Designing a minibinder for an antibiotic biosynthesis monooxygenase family protein

How does a small helical protein grip a surface made largely of loops and rich in arginine and histidine? This site, on an antibiotic biosynthesis monooxygenase family protein from Streptosporangiaceae, presents charged side chains and exposed backbone, both of which need new partners when they lose contact with water.

Target sequence: MSAGEPGVRVLVYHRAPEGEEFEEAYRRAADLLAGTEGLLRHELLHSPGHHELYLLVMDWADRDAFTGWEQALRHAHHPSPLRRYQDRSRPGGHYEIHLLVSPDGNTT

Starting binder sequence: QELADYALNYLFSGNYKTAEQLQEAFEEVYEEVGGRRLRRFYEAFEELLAEYPSDKALSSNAFWERLEEVAYEALAEEAAQ

Folding the sequences together gives this model.
Amino acid sequence: MSAGEPGVRVLVYHRAPEGEEFEEAYRRAADLLAGTEGLLRHELLHSPGHHELYLLVMDWADRDAFTGWEQALRHAHHPSPLRRYQDRSRPGGHYEIHLLVSPDGNTT
Amino acid sequence: QELADYALNYLFSGNYKTAEQLQEAFEEVYEEVGGRRLRRFYEAFEELLAEYPSDKALSSNAFWERLEEVAYEALAEEAAQ
Repeated sequence: MSAGEPGVRVLVYHRAPEGEEFEEAYRRAADLLAGTEGLLRHELLHSPGHHELYLLVMDWADRDAFTGWEQALRHAHHPSPLRRYQDRSRPGGHYEIHLLVSPDGNTT
Repeated sequence: QELADYALNYLFSGNYKTAEQLQEAFEEVYEEVGGRRLRRFYEAFEELLAEYPSDKALSSNAFWERLEEVAYEALAEEAAQ
């Protein structure tokens, strides 16, 4: 199957000294993310060279879908399971939005 | 407790480049919830922010951890009334 439609990929940075607790928090966050409009997929990556660093990769249909979700979080009445694990030490802050460059030249 | 989580979710959901942007976000939620209910938290936030050189607070995970603690401390006393 060819590459999907153009979209955005958001890299969300986390730091968790106790990985088991963070991975459980991610499972709870994943339940909350289920069915989110415009969220095509999400993956959690763990850095073997830096044991406390985690990267949440989110694929969104477009920027508006991500922005809408961010606005919804802003008005949530309950803590996000991942809020206290945010890593803001990076220059771009807690997350970075990337535009996908299609890989179609490789496989279609 | 609910008020603290609401204010914290509001502040933590944004991605800020300057202390002024974070202060503007705080003023937005401050206005939204009626101001006086966040007054102690706002005062503690300003004191905490002042402990850092300009804009260095935003890239310090310690600042954000303290901000969360300060919110619960400042607003727990009001919730106990």

All structures and effects on binding here are computed rather than measured. Each candidate is built from and compared with the working design, the best so far, and its changes are kept only where stated.

What follows from L8M, N9T and F12L?

Prediction: Modelled affinity decreases. Binder Thr9 still hydrogen-bonds to target Arg83 but lacks asparagine's bonds to the backbone of target Ala76 and His78. The other changes reduce packing on target Arg83 and Gln86, so each may contribute.

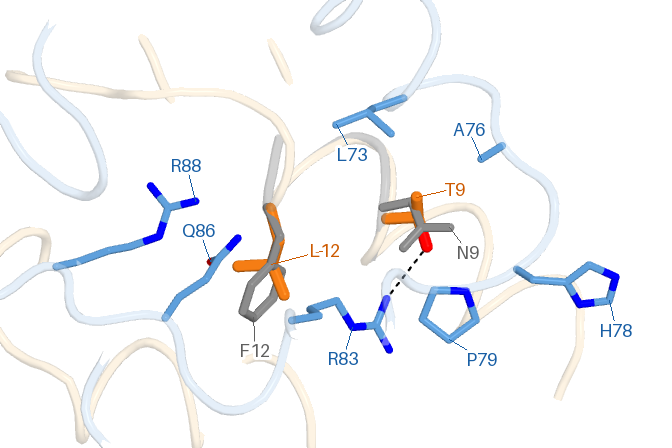
N9T and F12L near target Ala76, His78 and Arg83, with old side chains gray, new ones orange and target residues blue. These views use one predicted model apiece and draw its polar contacts as dashes; some don't hold up in repeat predictions, and the text doesn't count them.

How does the binder fare with Y10K, E32M and E68K?

Prediction: The set is predicted to be very damaging, and no reliable complex emerges. Binder Tyr10 normally lies against target Arg74 and His75, while binder Glu68 pairs with target Arg83. Lysines plausibly repel these arginines.

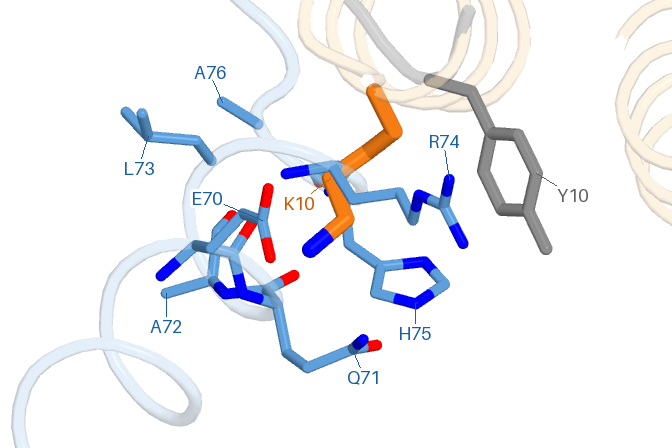
Y10K laid onto the earlier pose, near target Arg74 and His75.

What if L8M accompanies S13D?

Prediction: Expected affinity decreases. Binder Asp13 rests against target Leu73 and Arg74 as serine does, gaining no salt bridge. Meanwhile, target Arg83 loses most of its contact with binder position 8 and its salt bridge to binder Asp5.

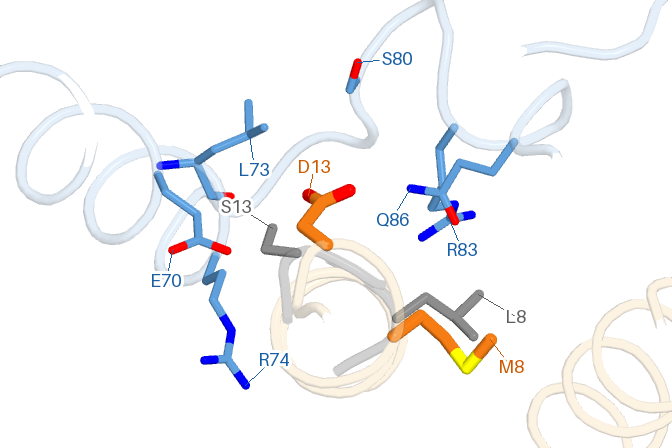
S13D and L8M beside target Leu73, Arg74 and Arg83.

What do S13T and S59R do?

Prediction: Computed affinity increases, and both changes enter the working design. Binder Thr13, larger by a methyl group, adds packing on target Glu70 and a hydrogen bond from its backbone to target Arg74. Binder Arg59 reaches the backbone of target Pro91, unlike the short serine. Either change could be responsible.

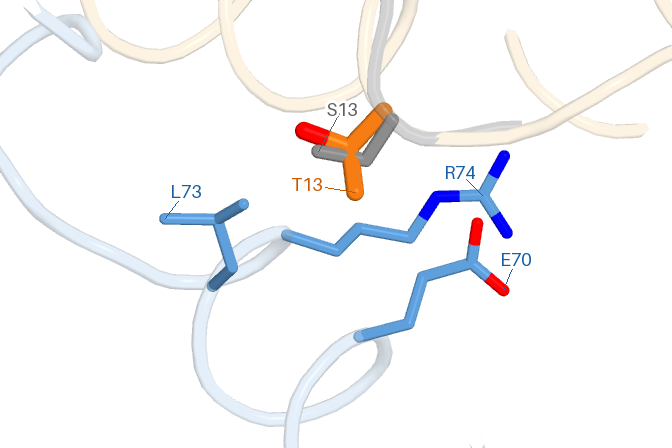
S13T beside target Glu70, Leu73 and Arg74.

How do L8K, Y16L and L58K compare?

Prediction: Modelled affinity decreases sharply, and the binder's placement becomes uncertain. L8K puts positive charge where leucine meets target Arg83, and Y16L removes a hydrogen-bonding partner of target Arg74. Both are plausible causes.

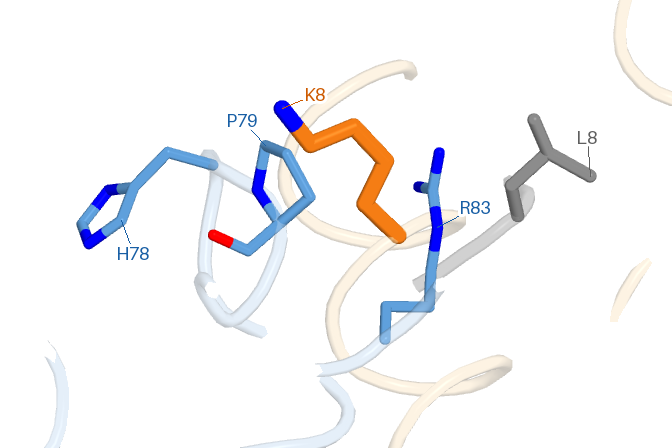
L8K laid onto the earlier pose, near target His78, Pro79 and Arg83.

What happens with G14P, N15L and K17R in the binder's loop?

Prediction: These changes are predicted to be advantageous and are kept. Binder Pro14 trades glycine's backbone bond to target Arg88 for packing on target Arg74, and may stiffen the loop. Binder Leu15 gives up hydrogen bonds but still lies against target Gly93 and Tyr95. Binder position 17 has no lasting contact either way.

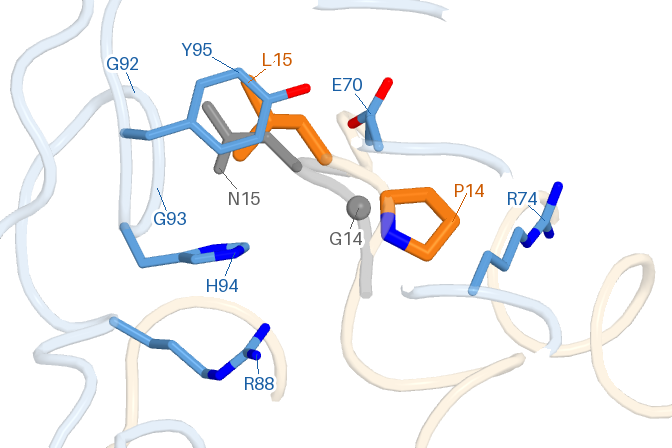
N15L and G14P near target Arg74, Gly93 and Tyr95.

Does it matter if L15N restores asparagine, alongside E31R?

Prediction: The pair is predicted to be tolerated, with no clear gain, so the working design stands. Binder Asn15 recovers bonds to the backbone of target Gly92, His94 and Tyr95, while binder Arg31 stays off the interface. Leucine therefore seems unlikely to explain the preceding gain.

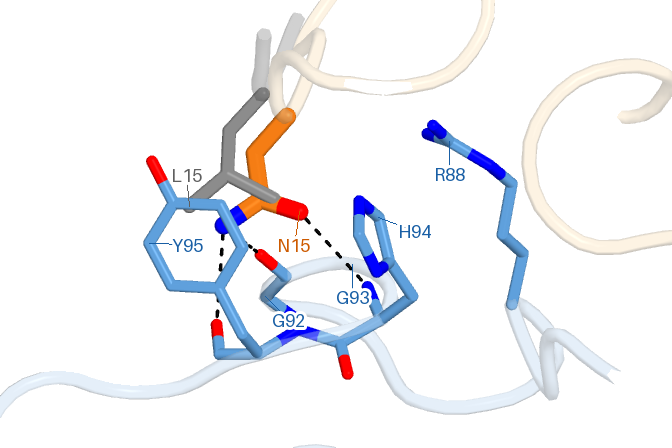
L15N beside target Gly92, His94 and Tyr95.

What is the effect of L8M, T13I and Y16N?

Prediction: Expected affinity decreases greatly. Binder Ile13 contacts target Leu73 instead of Glu70, binder position 16 loses its faint touch on target Arg74, and binder Asp5 loses its salt bridge. These modest shifts do not fully explain the drop.

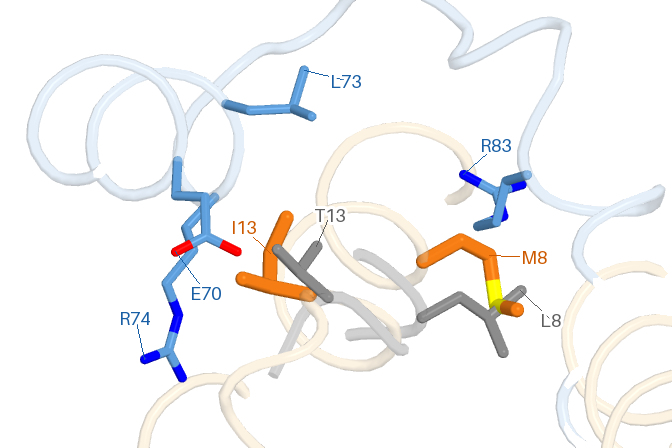
T13I and L8M near target Glu70, Leu73 and Arg83.

How does a candidate with L8W and E68Q perform?

Prediction: It shows a large decrease in computed affinity. Binder Trp8 still contacts target Arg83, but neutral Gln68 cannot replace the binder glutamate's salt bridge to it, and the bridge from binder Asp5 also disappears. Lost charge pairing is a likely cause.

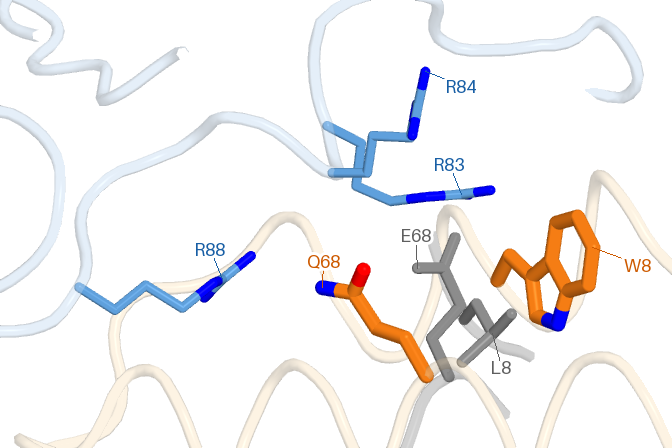
E68Q and L8W near target Arg83, Arg84 and Arg88.

What about N9E with W64D?

Prediction: This combination is predicted to be severely damaging, leaving no dependable pose. Glutamate may fit poorly where binder Asn9 bonds to the target backbone, and aspartate lacks the broad ring that binder Trp64 lays against target Arg88.

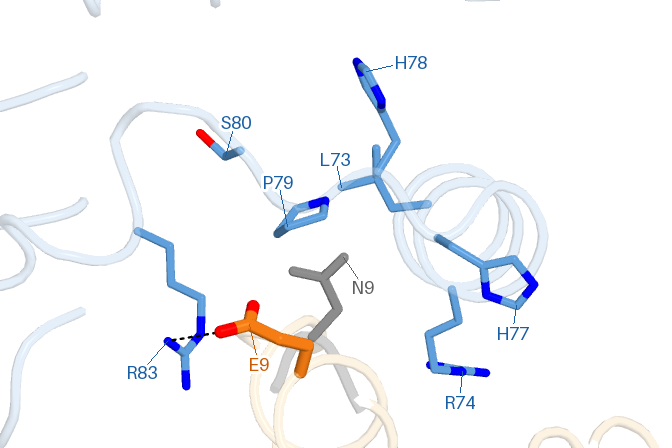
N9E near target His78, Ser80 and Arg83.

Where do E2D, F12V and P14S lead?

Prediction: Modelled affinity decreases. Binder Val12 keeps its backbone bond to target Arg88 but seems too short to pack against it. Binder Ser14 replaces proline's packing on target Arg74 with a hydrogen bond, while binder position 2 remains peripheral.

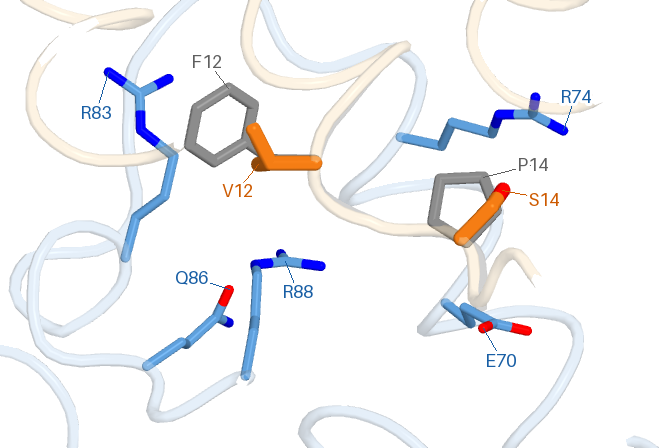
F12V and P14S near target Arg74, Arg83 and Arg88.

What results from N9D with L15N?

Prediction: The pair is predicted to be damaging. Binder Asp9 gains a salt bridge to target Arg83 but bonds to the target backbone at Ser80 instead of Ala76 and His78. Binder Asn15 regains the same bonds as in the tolerated L15N candidate, making N9D the likelier cause.

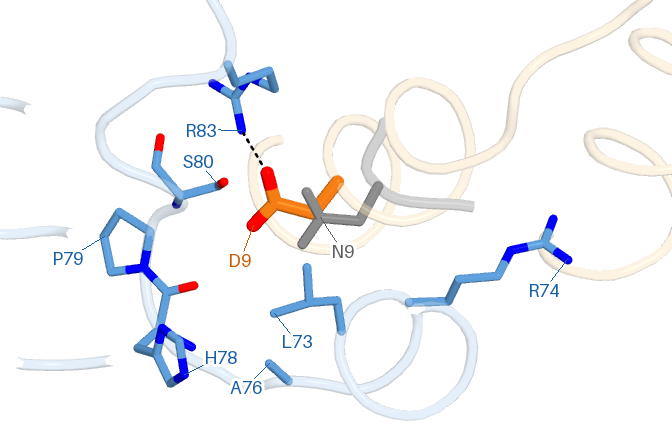
N9D near target Ala76, His78, Ser80 and Arg83.

How does the design respond to Y10F, F12Y and E65N?

Prediction: Computed affinity is essentially unchanged, and the changes are not kept. Both binder rings preserve their contacts, suggesting that a hydroxyl matters little at either position. Binder Asn65 only grazes target Arg84.

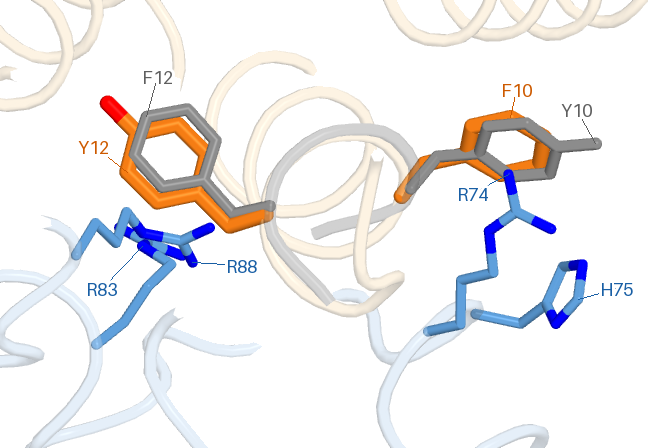
F12Y and Y10F beside target Arg74, His75, Arg83 and Arg88.

What if N9E comes with E68L and Y72F?

Prediction: Expected affinity decreases steeply, with no trustworthy placement of the binder. In the working design, binder Asn9, Glu68 and Tyr72 all make polar contacts with target Arg83, so changing them together probably dismantles that network.

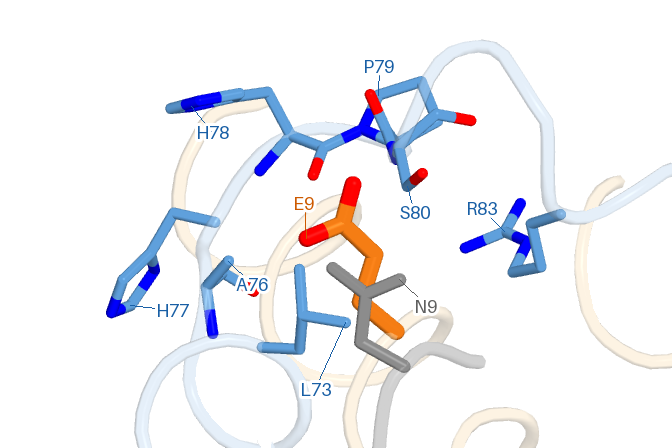
N9E laid onto the earlier pose, near target Ala76, His78 and Arg83.

How do N9K, F12Y and Y72L fare?

Prediction: Together they are predicted to be highly damaging, and the bound arrangement is unclear. Since F12Y also appears in a tolerated candidate, suspicion falls on placing lysine near target Arg83 and removing binder Tyr72's hydrogen bond to it.

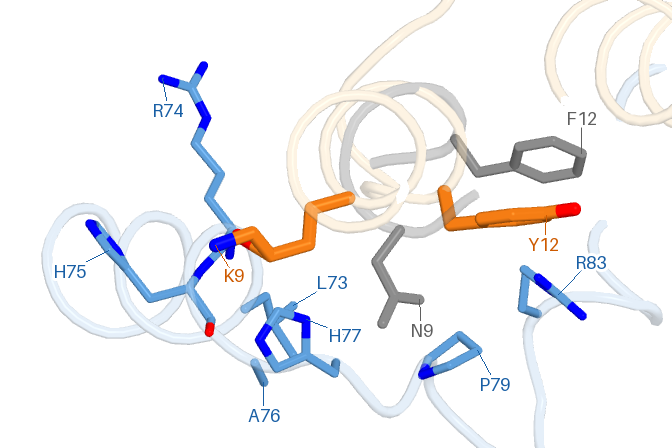
N9K and F12Y near target Arg74, Ala76 and Arg83.

What comes of L15H, Y16L and N61L?

Prediction: A large decrease in modelled affinity follows. Binder Leu61 loses asparagine's hydrogen bonds to target Asp87 and the Arg88 backbone, and binder Arg59 also loses its bonds to that loop. This loosening may be the cause, though binder His15 also gives up packing on target Gly93, and binder Leu16 merely brushes target Arg88.

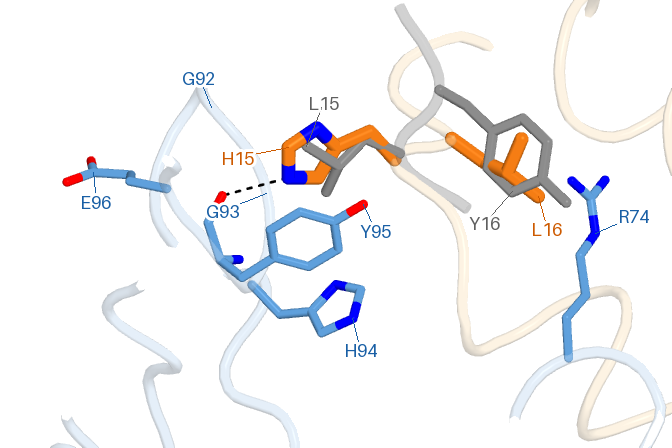
L15H and Y16L near target Arg74, Gly93 and Tyr95.

What do Q1S, F12M and A44Y bring?

Prediction: Computed affinity increases, and the changes are kept. Binder Met12 preserves phenylalanine's contacts with target Arg83 and Arg88, while binder positions 1 and 44 remain off the interface. Binder Glu2 gains packing and a hydrogen bond with target His77, although binder Asp5 loses its salt bridge. The contacts do not reveal which change helps.

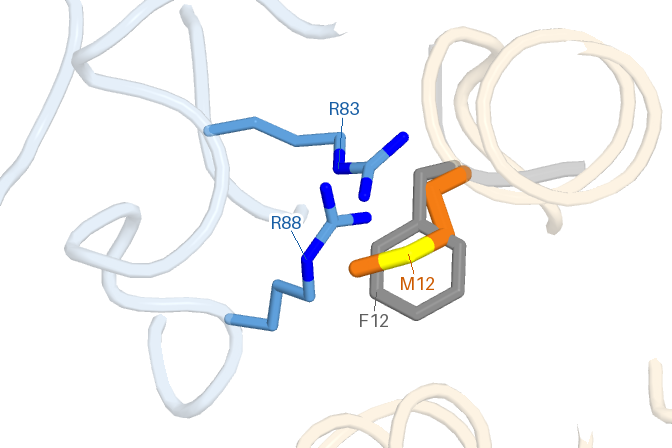
F12M beside target Arg83 and Arg88.

This candidate is the best overall, with predicted affinity far above that of the starting binder. It carries Q1S, F12M, S13T, G14P, N15L, K17R, A44Y and S59R.

Final binder sequence: SELADYALNYLMTPLYRTAEQLQEAFEEVYEEVGGRRLRRFYEYFEELLAEYPSDKALRSNAFWERLEEVAYEALAEEAAQ

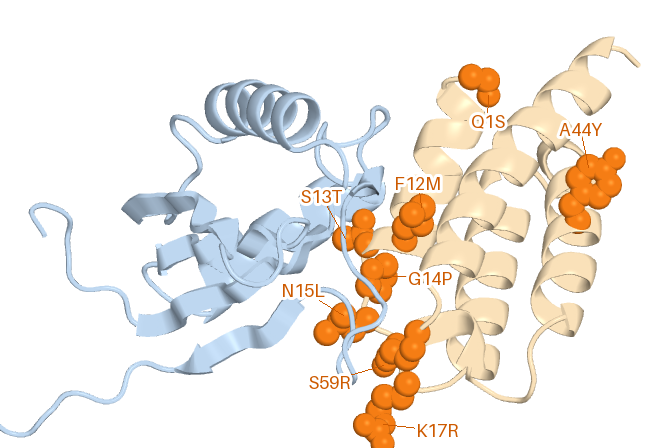
The final complex, with the target pale blue, the binder pale orange and side chains that differ from the start as orange spheres.

What does this target want from a binder? The predictions favor surrounding target Arg74, Arg83 and Arg88 with packing surfaces and well-placed polar groups, while hydrogen-bonding to exposed loop backbone. Because every candidate combines changes, preferences at single positions remain inferences.

On the binder, the favored polar groups are Asn9 and Asn61, whose amides can both donate and accept hydrogen bonds, an acidic Glu68 facing target Arg83, and a long Arg59 reaching the target backbone. For packing, the predictions favor binder Leu8, an aromatic ring at position 10, methionine or an aromatic at 12, and Trp64. Around the binder's loop they favor Thr13, Pro14 and Tyr16, with either leucine or asparagine at 15.

They disfavor lysines beside the target's arginines, shorter branched side chains at binder position 12, and loss of the charge on binder Glu68. They also disfavor replacing binder Asn9, even with an acid that complements the site's positive charge.